# Designing an antibody Fv against a DUF1918 protein

The target is a DUF1918 domain-containing protein from Actinomycetes: MKAQPGDWLIVERGDVDHHARRGRIEEVRGPDGTPPFVVQWSDSDHTVLVAPGPDAHVLTEAEATKSR

The starting binder is an antibody Fv: VH: QVQLVQSGAEVKKPGASVKVSCKASGYTFTNSFINWVRQAPGQGLEWMGLIYPAYGYTNYAQKLQGRVTMTTDTSTSTAYMELRSLRSDDTAVYYCARGGFTPYSDYWGQGTLVTVSS VL: DIQMTQSPSSLSASVGDRVTITCKASQNIRNILGWYQQKPGKAPKRLIYSADYLDSGVPSRFSGSGSGTEFTLTISNLQPEDFATYYCQQVYSTDFTFGQGTKLEIK

Co-folded model of the target and the binder:
Amino acid sequence: MKAQPGDWLIVERGDVDHHARRGRIEEVRGPDGTPPFVVQWSDSDHTVLVAPGPDAHVLTEAEATKSR
Amino acid sequence: QVQLVQSGAEVKKPGASVKVSCKASGYTFTNSFINWVRQAPGQGLEWMGLIYPAYGYTNYAQKLQGRVTMTTDTSTSTAYMELRSLRSDDTAVYYCARGGFTPYSDYWGQGTLVTVSS
Amino acid sequence: DIQMTQSPSSLSASVGDRVTITCKASQNIRNILGWYQQKPGKAPKRLIYSADYLDSGVPSRFSGSGSGTEFTLTISNLQPEDFATYYCQQVYSTDFTFGQGTKLEIK
Repeated sequence: MKAQPGDWLIVERGDVDHHARRGRIEEVRGPDGTPPFVVQWSDSDHTVLVAPGPDAHVLTEAEATKSR
Repeated sequence: QVQLVQSGAEVKKPGASVKVSCKASGYTFTNSFINWVRQAPGQGLEWMGLIYPAYGYTNYAQKLQGRVTMTTDTSTSTAYMELRSLRSDDTAVYYCARGGFTPYSDYWGQGTLVTVSS
Repeated sequence: DIQMTQSPSSLSASVGDRVTITCKASQNIRNILGWYQQKPGKAPKRLIYSADYLDSGVPSRFSGSGSGTEFTLTISNLQPEDFATYYCQQVYSTDFTFGQGTKLEIK
């Protein structure tokens, strides 16, 4: 998976209510756009470095805007 | 259950190297941060670095740059930490710890005592 | 490099007391801080992540607060099993430093 700052990380089972968790990717710490990512969650003011697994995917800013 | 089982205690002389292993089970090894943390006798915790196996991403504590290497073998779900050019103040208990999705260490190995003495 | 300074370095308290341990960061780390408990001869145990999120199975008498540069761990209704050393750790930067620790002794 690859991303750039401003993209969105979607974690499909991110909470107890089975809703996808969304976070804005602030930084990409891996080479060539690869994880890990620094993510600010949309449902809190928390920011954290994350190791995304198979339950996660990246949306570009354009893709995330379409889903609104 | 998540388990991290580390290799046994080691006695080394100054100038040697040590490689500590950490075998993980009970979770998806590749999609999880693994931290290495050491503790000298009677002292506090010192973060040494982390590895993210899925992408081979490593990040080492600044003071250990050039002396430490962290690797994994994904076929055996095993993490390794190698510390080179040992000196007496490297005597410590060395822990591996799972971060999981984030780098906050939630499961810890039992620790490996490394003694460096002349 | 972000330095984490804990205070006090040690304290003694009685069963039933409320105690507060402080952790100060040398720069703003938002809320990206964890608290750990360590008993002698044992590996550390995570208590709190993201400054104030209590880990599963940790008694509710433990709480965390703070953001920016100053953080606190509060233990209410202190119990004999709370005798331990407590560490904060920032995971905000690229060098995930621990505080020097606070030893809590129960009278």

The site centres on a target strand running from His46 to Val50 and the loop that follows it, together with a second loop bearing Arg29, Pro35 and Pro36. VH covers the largely nonpolar part with the aromatic rings of Phe33, Tyr52, Tyr55, Tyr57 and Phe101. VL meets the more polar target residues Glu26, Arg29, His46 and Thr47.

All structures here are computed, and the effect of each mutation is inferred from the modelled interface, so nothing is measured. Numbering runs sequentially along each chain. Each mutant is built on, and compared with, the best design so far, called the incumbent.

## 1. VL Ile32→Leu + VL Ser50→Gly

Applied to the starting design, VL Ile32→Leu + VL Ser50→Gly is predicted to favor binding. In CDR-L1, leucine rests against target Thr47 as isoleucine does. In CDR-L2, serine's packing against target His46 gives way to a hydrogen bond from the glycine backbone. Removing the side chain may let the loop sit more comfortably against the histidine, although this pair alone cannot assign credit. Both mutations are carried forward.

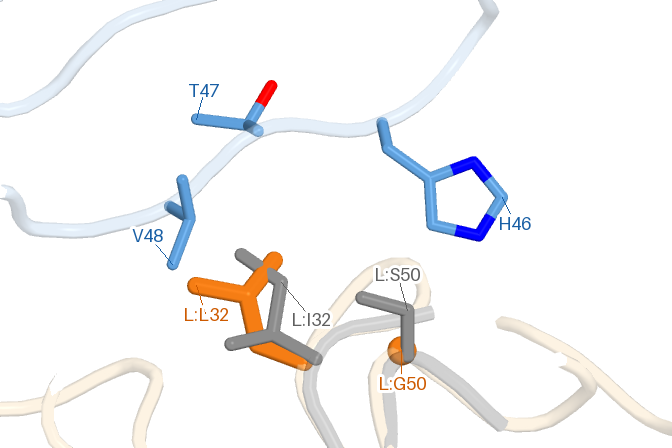
VL Ile32→Leu + VL Ser50→Gly beside target His46, Thr47 and Val48, with old side chains gray, new ones orange and target residues blue. These views use one predicted model apiece and draw its polar contacts as dashes; some don't hold up in repeat predictions, and the text doesn't count them.

## 2. VH Phe101→Tyr + VL Ser93→Leu

As modelled, VH Phe101→Tyr + VL Ser93→Leu probably makes a much worse binder. VH Phe101, in CDR-H3, lies against target Trp41, Val50, Ala51 and Pro52. Tyrosine keeps the backbone hydrogen bond to target Ala51 but loses this packing, perhaps because its hydroxyl suits the nonpolar patch poorly.

VL Leu93 also loses serine's backbone hydrogen bond to target Arg29, so either mutation could be responsible. A new contact between VL Leu32 and target Val48 does not compensate, and the incumbent stays.

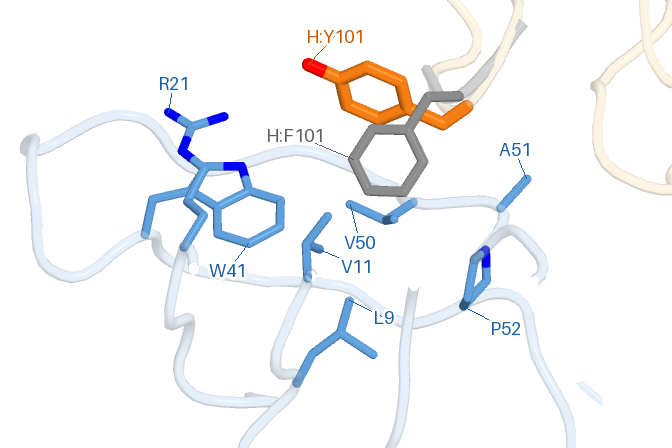
VH Phe101→Tyr with target residues including Trp41, Val50, Ala51 and Pro52.

## 3. VH Phe33→Leu + VH Thr102→Tyr

With VH Phe33→Leu + VH Thr102→Tyr, predicted binding goes down sharply. VH Phe33, in CDR-H1, spans target Pro36, Leu49, Val50 and Ala51, whereas leucine only grazes Ala51. VH Tyr102 keeps threonine's contact with target Val48 and extends to Trp41 and Val50.

Neighboring contacts shift too: VH Tyr52 stops packing against target Pro52, and VH Tyr57 trades target Arg29 for Pro31. The missing ring or the added bulk may reseat VH, and neither mutation is kept.

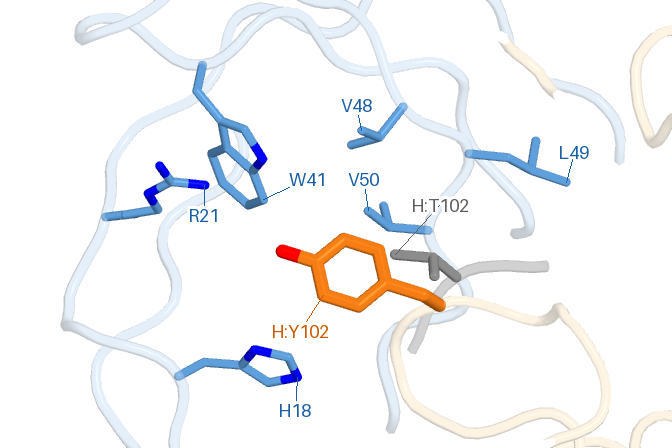
VH Thr102→Tyr with target residues including Trp41, Val48 and Val50.

## 4. VL Gly50→Ser

Carrying VL Gly50→Ser, the binder forms a predicted interaction weaker than the incumbent's. Serine retains the backbone hydrogen bond to target His46 and adds packing, so the contacts do not explain the loss. This reversion does isolate half of the first mutant: with VL Leu32 present, glycine is preferred to serine, and it stays.

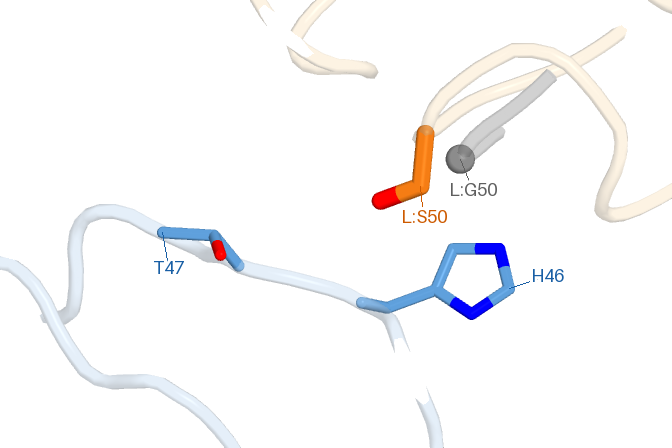
VL Gly50→Ser beside target His46 and Thr47.

## 5. VH Phe101→Leu + VL Asp55→Ser

Against the incumbent, VH Phe101→Leu + VL Asp55→Ser is predicted to leave a far poorer binder. Leucine still touches target Val50 and keeps the backbone bond to Ala51, but packing against target Trp41, Ala51 and Pro52 disappears. VL position 55 has no lasting target contact with either residue.

Suspicion therefore falls on the lost ring, whose broad face leucine cannot reproduce, though an indirect effect of VL Ser55 remains possible. The pair is dropped.

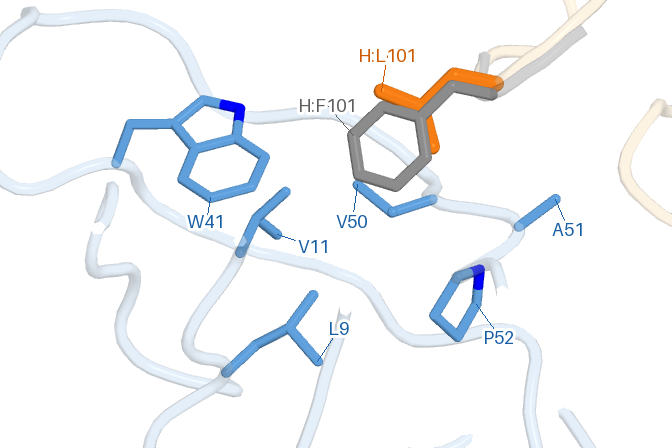
VH Phe101→Leu with target residues including Val11, Trp41, Val50 and Pro52.

## 6. VL Tyr53→Lys + VL Tyr92→His

VL Tyr53→Lys + VL Tyr92→His is a large loss for computed binding. The VL Tyr53 ring leans on target His46, which lysine scarcely reaches. In CDR-L3, His92 loses the backbone hydrogen bond to target Arg29.

The disturbance spreads, as VL Gly50 and Asp52 lose their hydrogen bonds to target His46, and VL Ser93 loses its bond to target Arg29. Both polar anchors appear to loosen, but the share of each mutation is unknown. The incumbent stands.

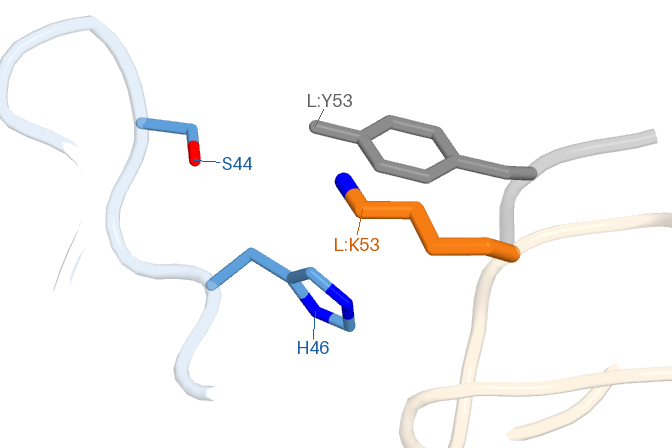
VL Tyr53→Lys beside target Ser44 and His46.

## 7. VH Tyr52→Asp

Applied to the incumbent, VH Tyr52→Asp strongly disfavors predicted binding. This CDR-H2 tyrosine contacts target Pro35, Pro36, Ala51 and Pro52 and hydrogen-bonds to the Pro52 backbone, bridging both loops. The mutant cannot be placed reliably on the target, so its contacts are unknown. Aromatic rings pack well against prolines, and a short, charged aspartate is probably a poor substitute. Tyrosine stays.

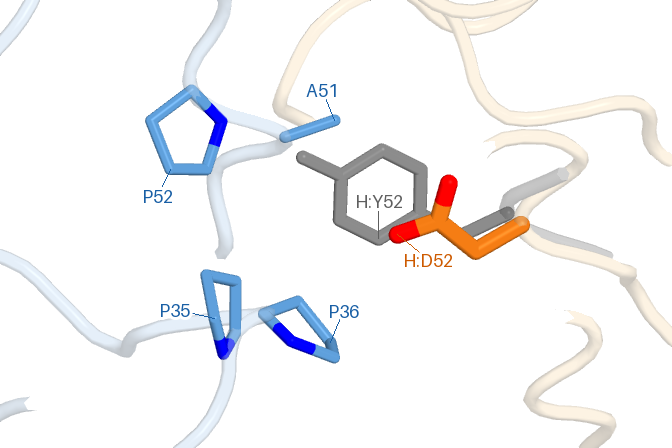
VH Tyr52→Asp laid onto the earlier design's pose, with target Pro35, Pro36, Ala51 and Pro52.

## 8. VH Gly100→Glu + VL Gly50→Ser

The prediction for VH Gly100→Glu + VL Gly50→Ser is that it is probably a far worse binder. VH Gly100 just brushes target Ala51, and glutamate finds no stable partner. VL Ser50 touches target His46 but lacks glycine's backbone bond. Hydrogen bonds from VL Asp52 to target His46 and VL Ser93 to target Arg29 also vanish, while VL Asn31 switches a bond from target Asp45 to His46.

Serine alone costs less in mutant 4, which suggests that glutamate adds a penalty, perhaps by constraining CDR-H3. Neither mutation is retained.

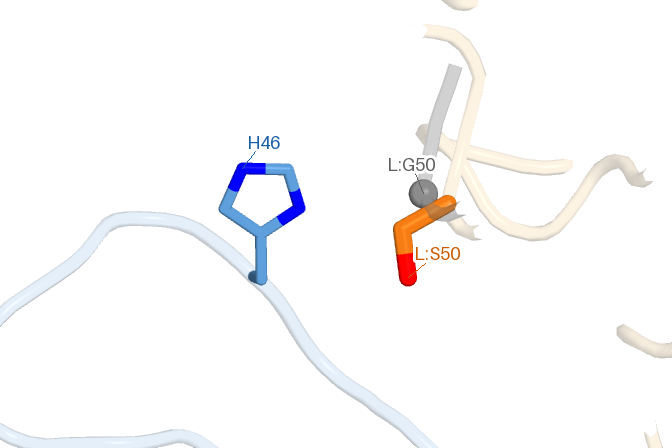
VL Gly50→Ser beside target His46.

## 9. VH Tyr57→Met

With VH Tyr57→Met, expected binding falls steeply. The CDR-H2 tyrosine lies across target Arg29, Gly30 and Pro36, while the mutant yields no trustworthy arrangement of the complex. Methionine is nonpolar but flexible, so this surface plausibly needs the flat ring as well as hydrophobicity. The incumbent is unchanged.

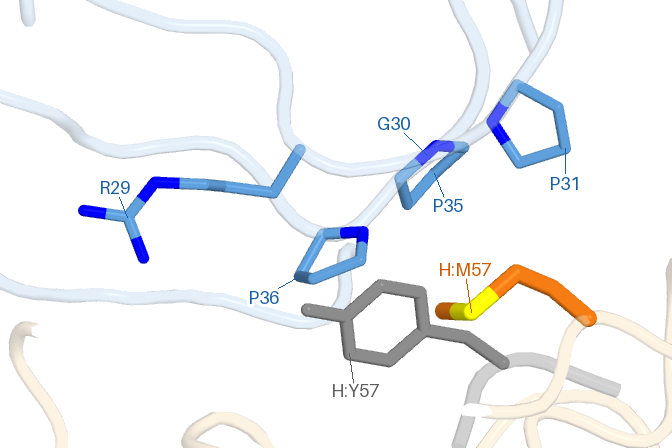
VH Tyr57→Met with target residues including Arg29, Gly30 and Pro36.

## 10. VL Leu32→Gly

Carrying VL Leu32→Gly, the binder forms a modelled interaction stronger than the incumbent's. Leucine touches target Thr47, whereas glycine makes no persistent contact, so direct contacts do not account for the gain. Less bulk or greater backbone freedom may help the rest of CDR-L1 settle against the strand. Glycine is carried forward.

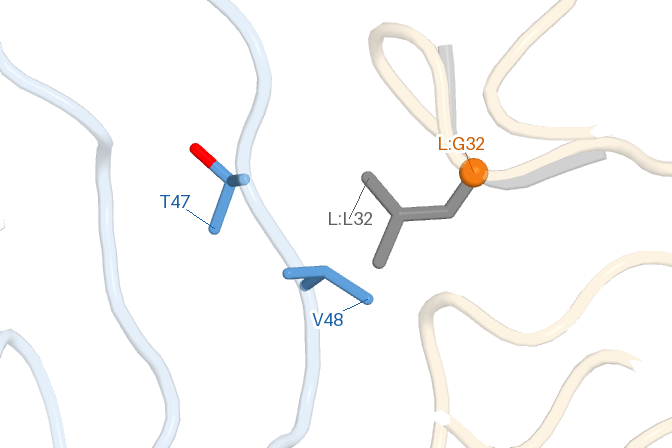
VL Leu32→Gly beside target Thr47 and Val48.

## 11. VL Tyr53→Asp

Against the new incumbent, VL Tyr53→Asp is predicted to leave binding essentially unchanged. Aspartate gives up nearly all of tyrosine's contact with target His46, so that packing appears dispensable here. The loss in mutant 6 may thus reflect VL His92 or lysine specifically, although the background differs. The incumbent keeps tyrosine.

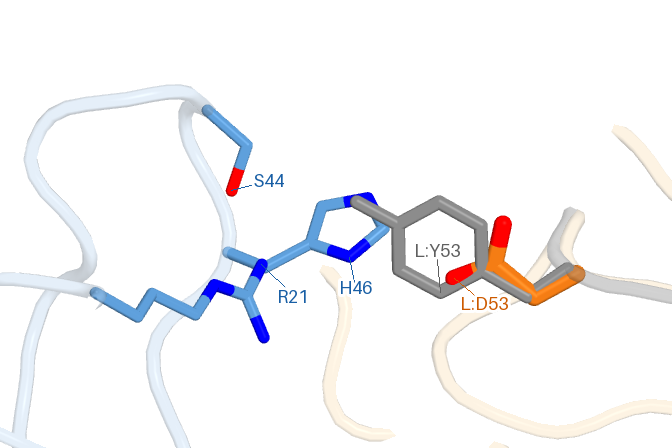
VL Tyr53→Asp with target Arg21, Ser44 and His46.

## 12. VL Tyr53→His

VL Tyr53→His is computed to be binding-neutral. The smaller histidine ring rests against target His46 as tyrosine does. Since keeping this contact and nearly losing it give similar outcomes, ring size probably matters little here. The mutation is not adopted.

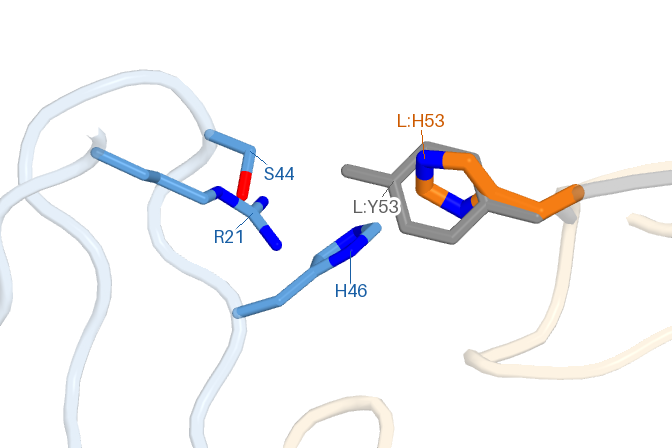
VL Tyr53→His with target Arg21, Ser44 and His46.

## 13. VH Asn31→Tyr

Applied to the incumbent, VH Asn31→Tyr favors predicted binding. Asparagine in CDR-H1 touches only target Gly53, while tyrosine covers both Gly53 and Pro54. Glycine leaves the target backbone exposed and proline offers a nonpolar ring, so an aromatic face plausibly suits this stretch. The mutant becomes the incumbent.

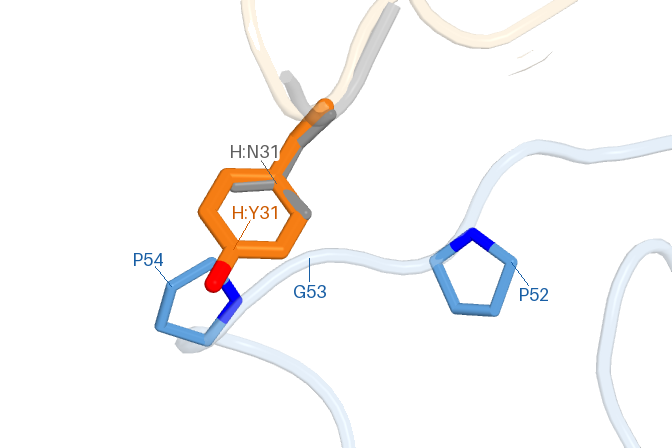
VH Asn31→Tyr beside target Pro52, Gly53 and Pro54.

## 14. VL Asn31→Lys

As modelled, VL Asn31→Lys is probably a neutral change. Asparagine hydrogen-bonds to the backbone of target Asp45 and Thr47. Lysine replaces these bonds with packing and a salt bridge to Asp45, and both residues touch target His46.

Meanwhile, VL Tyr92, Ser93 and Thr94 lose their contacts with target Arg29. The new charge pair may simply offset what is lost, and asparagine stays.

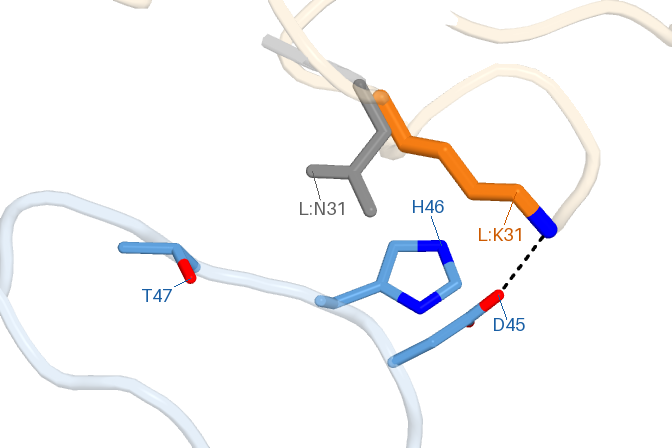
VL Asn31→Lys beside target Asp45, His46 and Thr47.

## 15. VL Gly32→Ala

With VL Gly32→Ala, predicted binding stays put. Neither residue maintains contact with the target. Tolerance of a methyl group suggests that glycine's advantage over leucine comes from small size more than from unusual flexibility. Glycine remains.

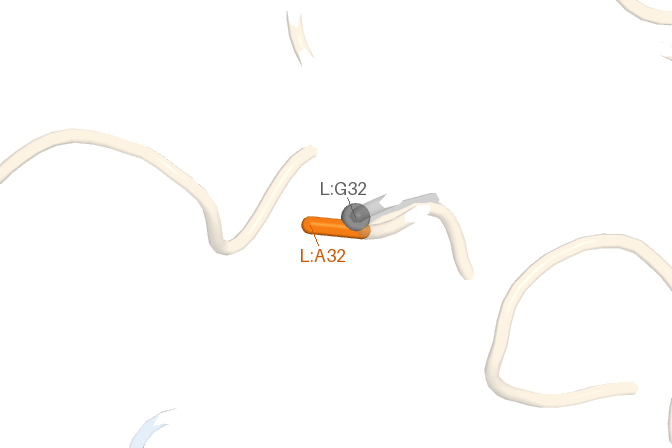
VL Gly32→Ala, with no target residue near enough to be drawn.

## 16. VL Tyr53→His

Carrying VL Tyr53→His, now alongside VH Tyr31, the binder forms a predicted interaction that roughly matches the incumbent's. In this background tyrosine both touches and hydrogen-bonds to target His46, and histidine's polar ring does the same. The result agrees with mutant 12, and tyrosine is retained.

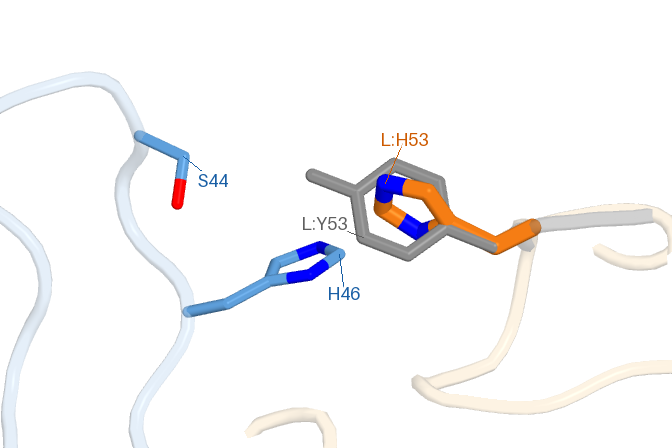
VL Tyr53→His beside target Ser44 and His46.

## 17. VL Arg30→Gln

Against the incumbent, VL Arg30→Gln is expected to leave binding about the same. Arginine in CDR-L1 forms a salt bridge with target Glu26 and lies against Thr47. Glutamine instead touches target His46 and hydrogen-bonds to both the backbone and side chain of Thr47.

Elsewhere, VH Tyr52 loses its packing against target Pro52, and VL Asn31 and Gly50 lose bonds to target Asp45 and His46, respectively. Gains and losses apparently balance, and arginine stays.

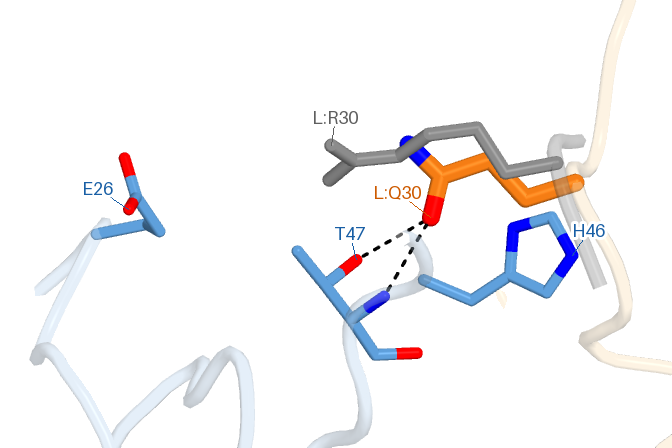
VL Arg30→Gln with target Glu26, His46 and Thr47.

## The final design

The best design overall is mutant 13: VH: QVQLVQSGAEVKKPGASVKVSCKASGYTFTYSFINWVRQAPGQGLEWMGLIYPAYGYTNYAQKLQGRVTMTTDTSTSTAYMELRSLRSDDTAVYYCARGGFTPYSDYWGQGTLVTVSS VL: DIQMTQSPSSLSASVGDRVTITCKASQNIRNGLGWYQQKPGKAPKRLIYGADYLDSGVPSRFSGSGSGTEFTLTISNLQPEDFATYYCQQVYSTDFTFGQGTKLEIK

It differs from the start by VH Asn31→Tyr + VL Ile32→Gly + VL Ser50→Gly. It is predicted to bind far better than the starting design, and its interface is modelled with confidence.

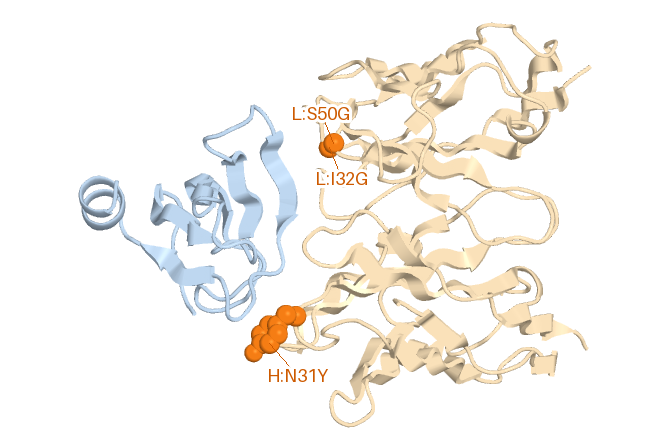
The whole final complex, with the target pale blue, the binder pale orange and the side chains that differ from the start as orange spheres.

## What this target wants

The predictions favor aromatic VH side chains over the target's proline-rich loops and nonpolar strand. Single mutations support tyrosine at VH 31, 52 and 57, and argue against aspartate at 52 or methionine at 57. VH Phe33, Gly100 and Phe101 also look worth preserving, although that evidence comes from paired mutations.

In VL, the predictions favor small residues near target His46 and Thr47: glycine over serine at 50, and glycine or alanine over leucine at 32. The surrounding polar contacts are more exchangeable, with glutamine tolerated at VL 30, lysine at 31, and histidine or aspartate at 53. The backbone of VL Tyr92 and Ser93 holds target Arg29, and both pairs that alter these residues fare badly.

Overall, the modelled interface rewards keeping the VH rings and leaving room around the VL loops, while adding a salt bridge to target Asp45 brings no net gain.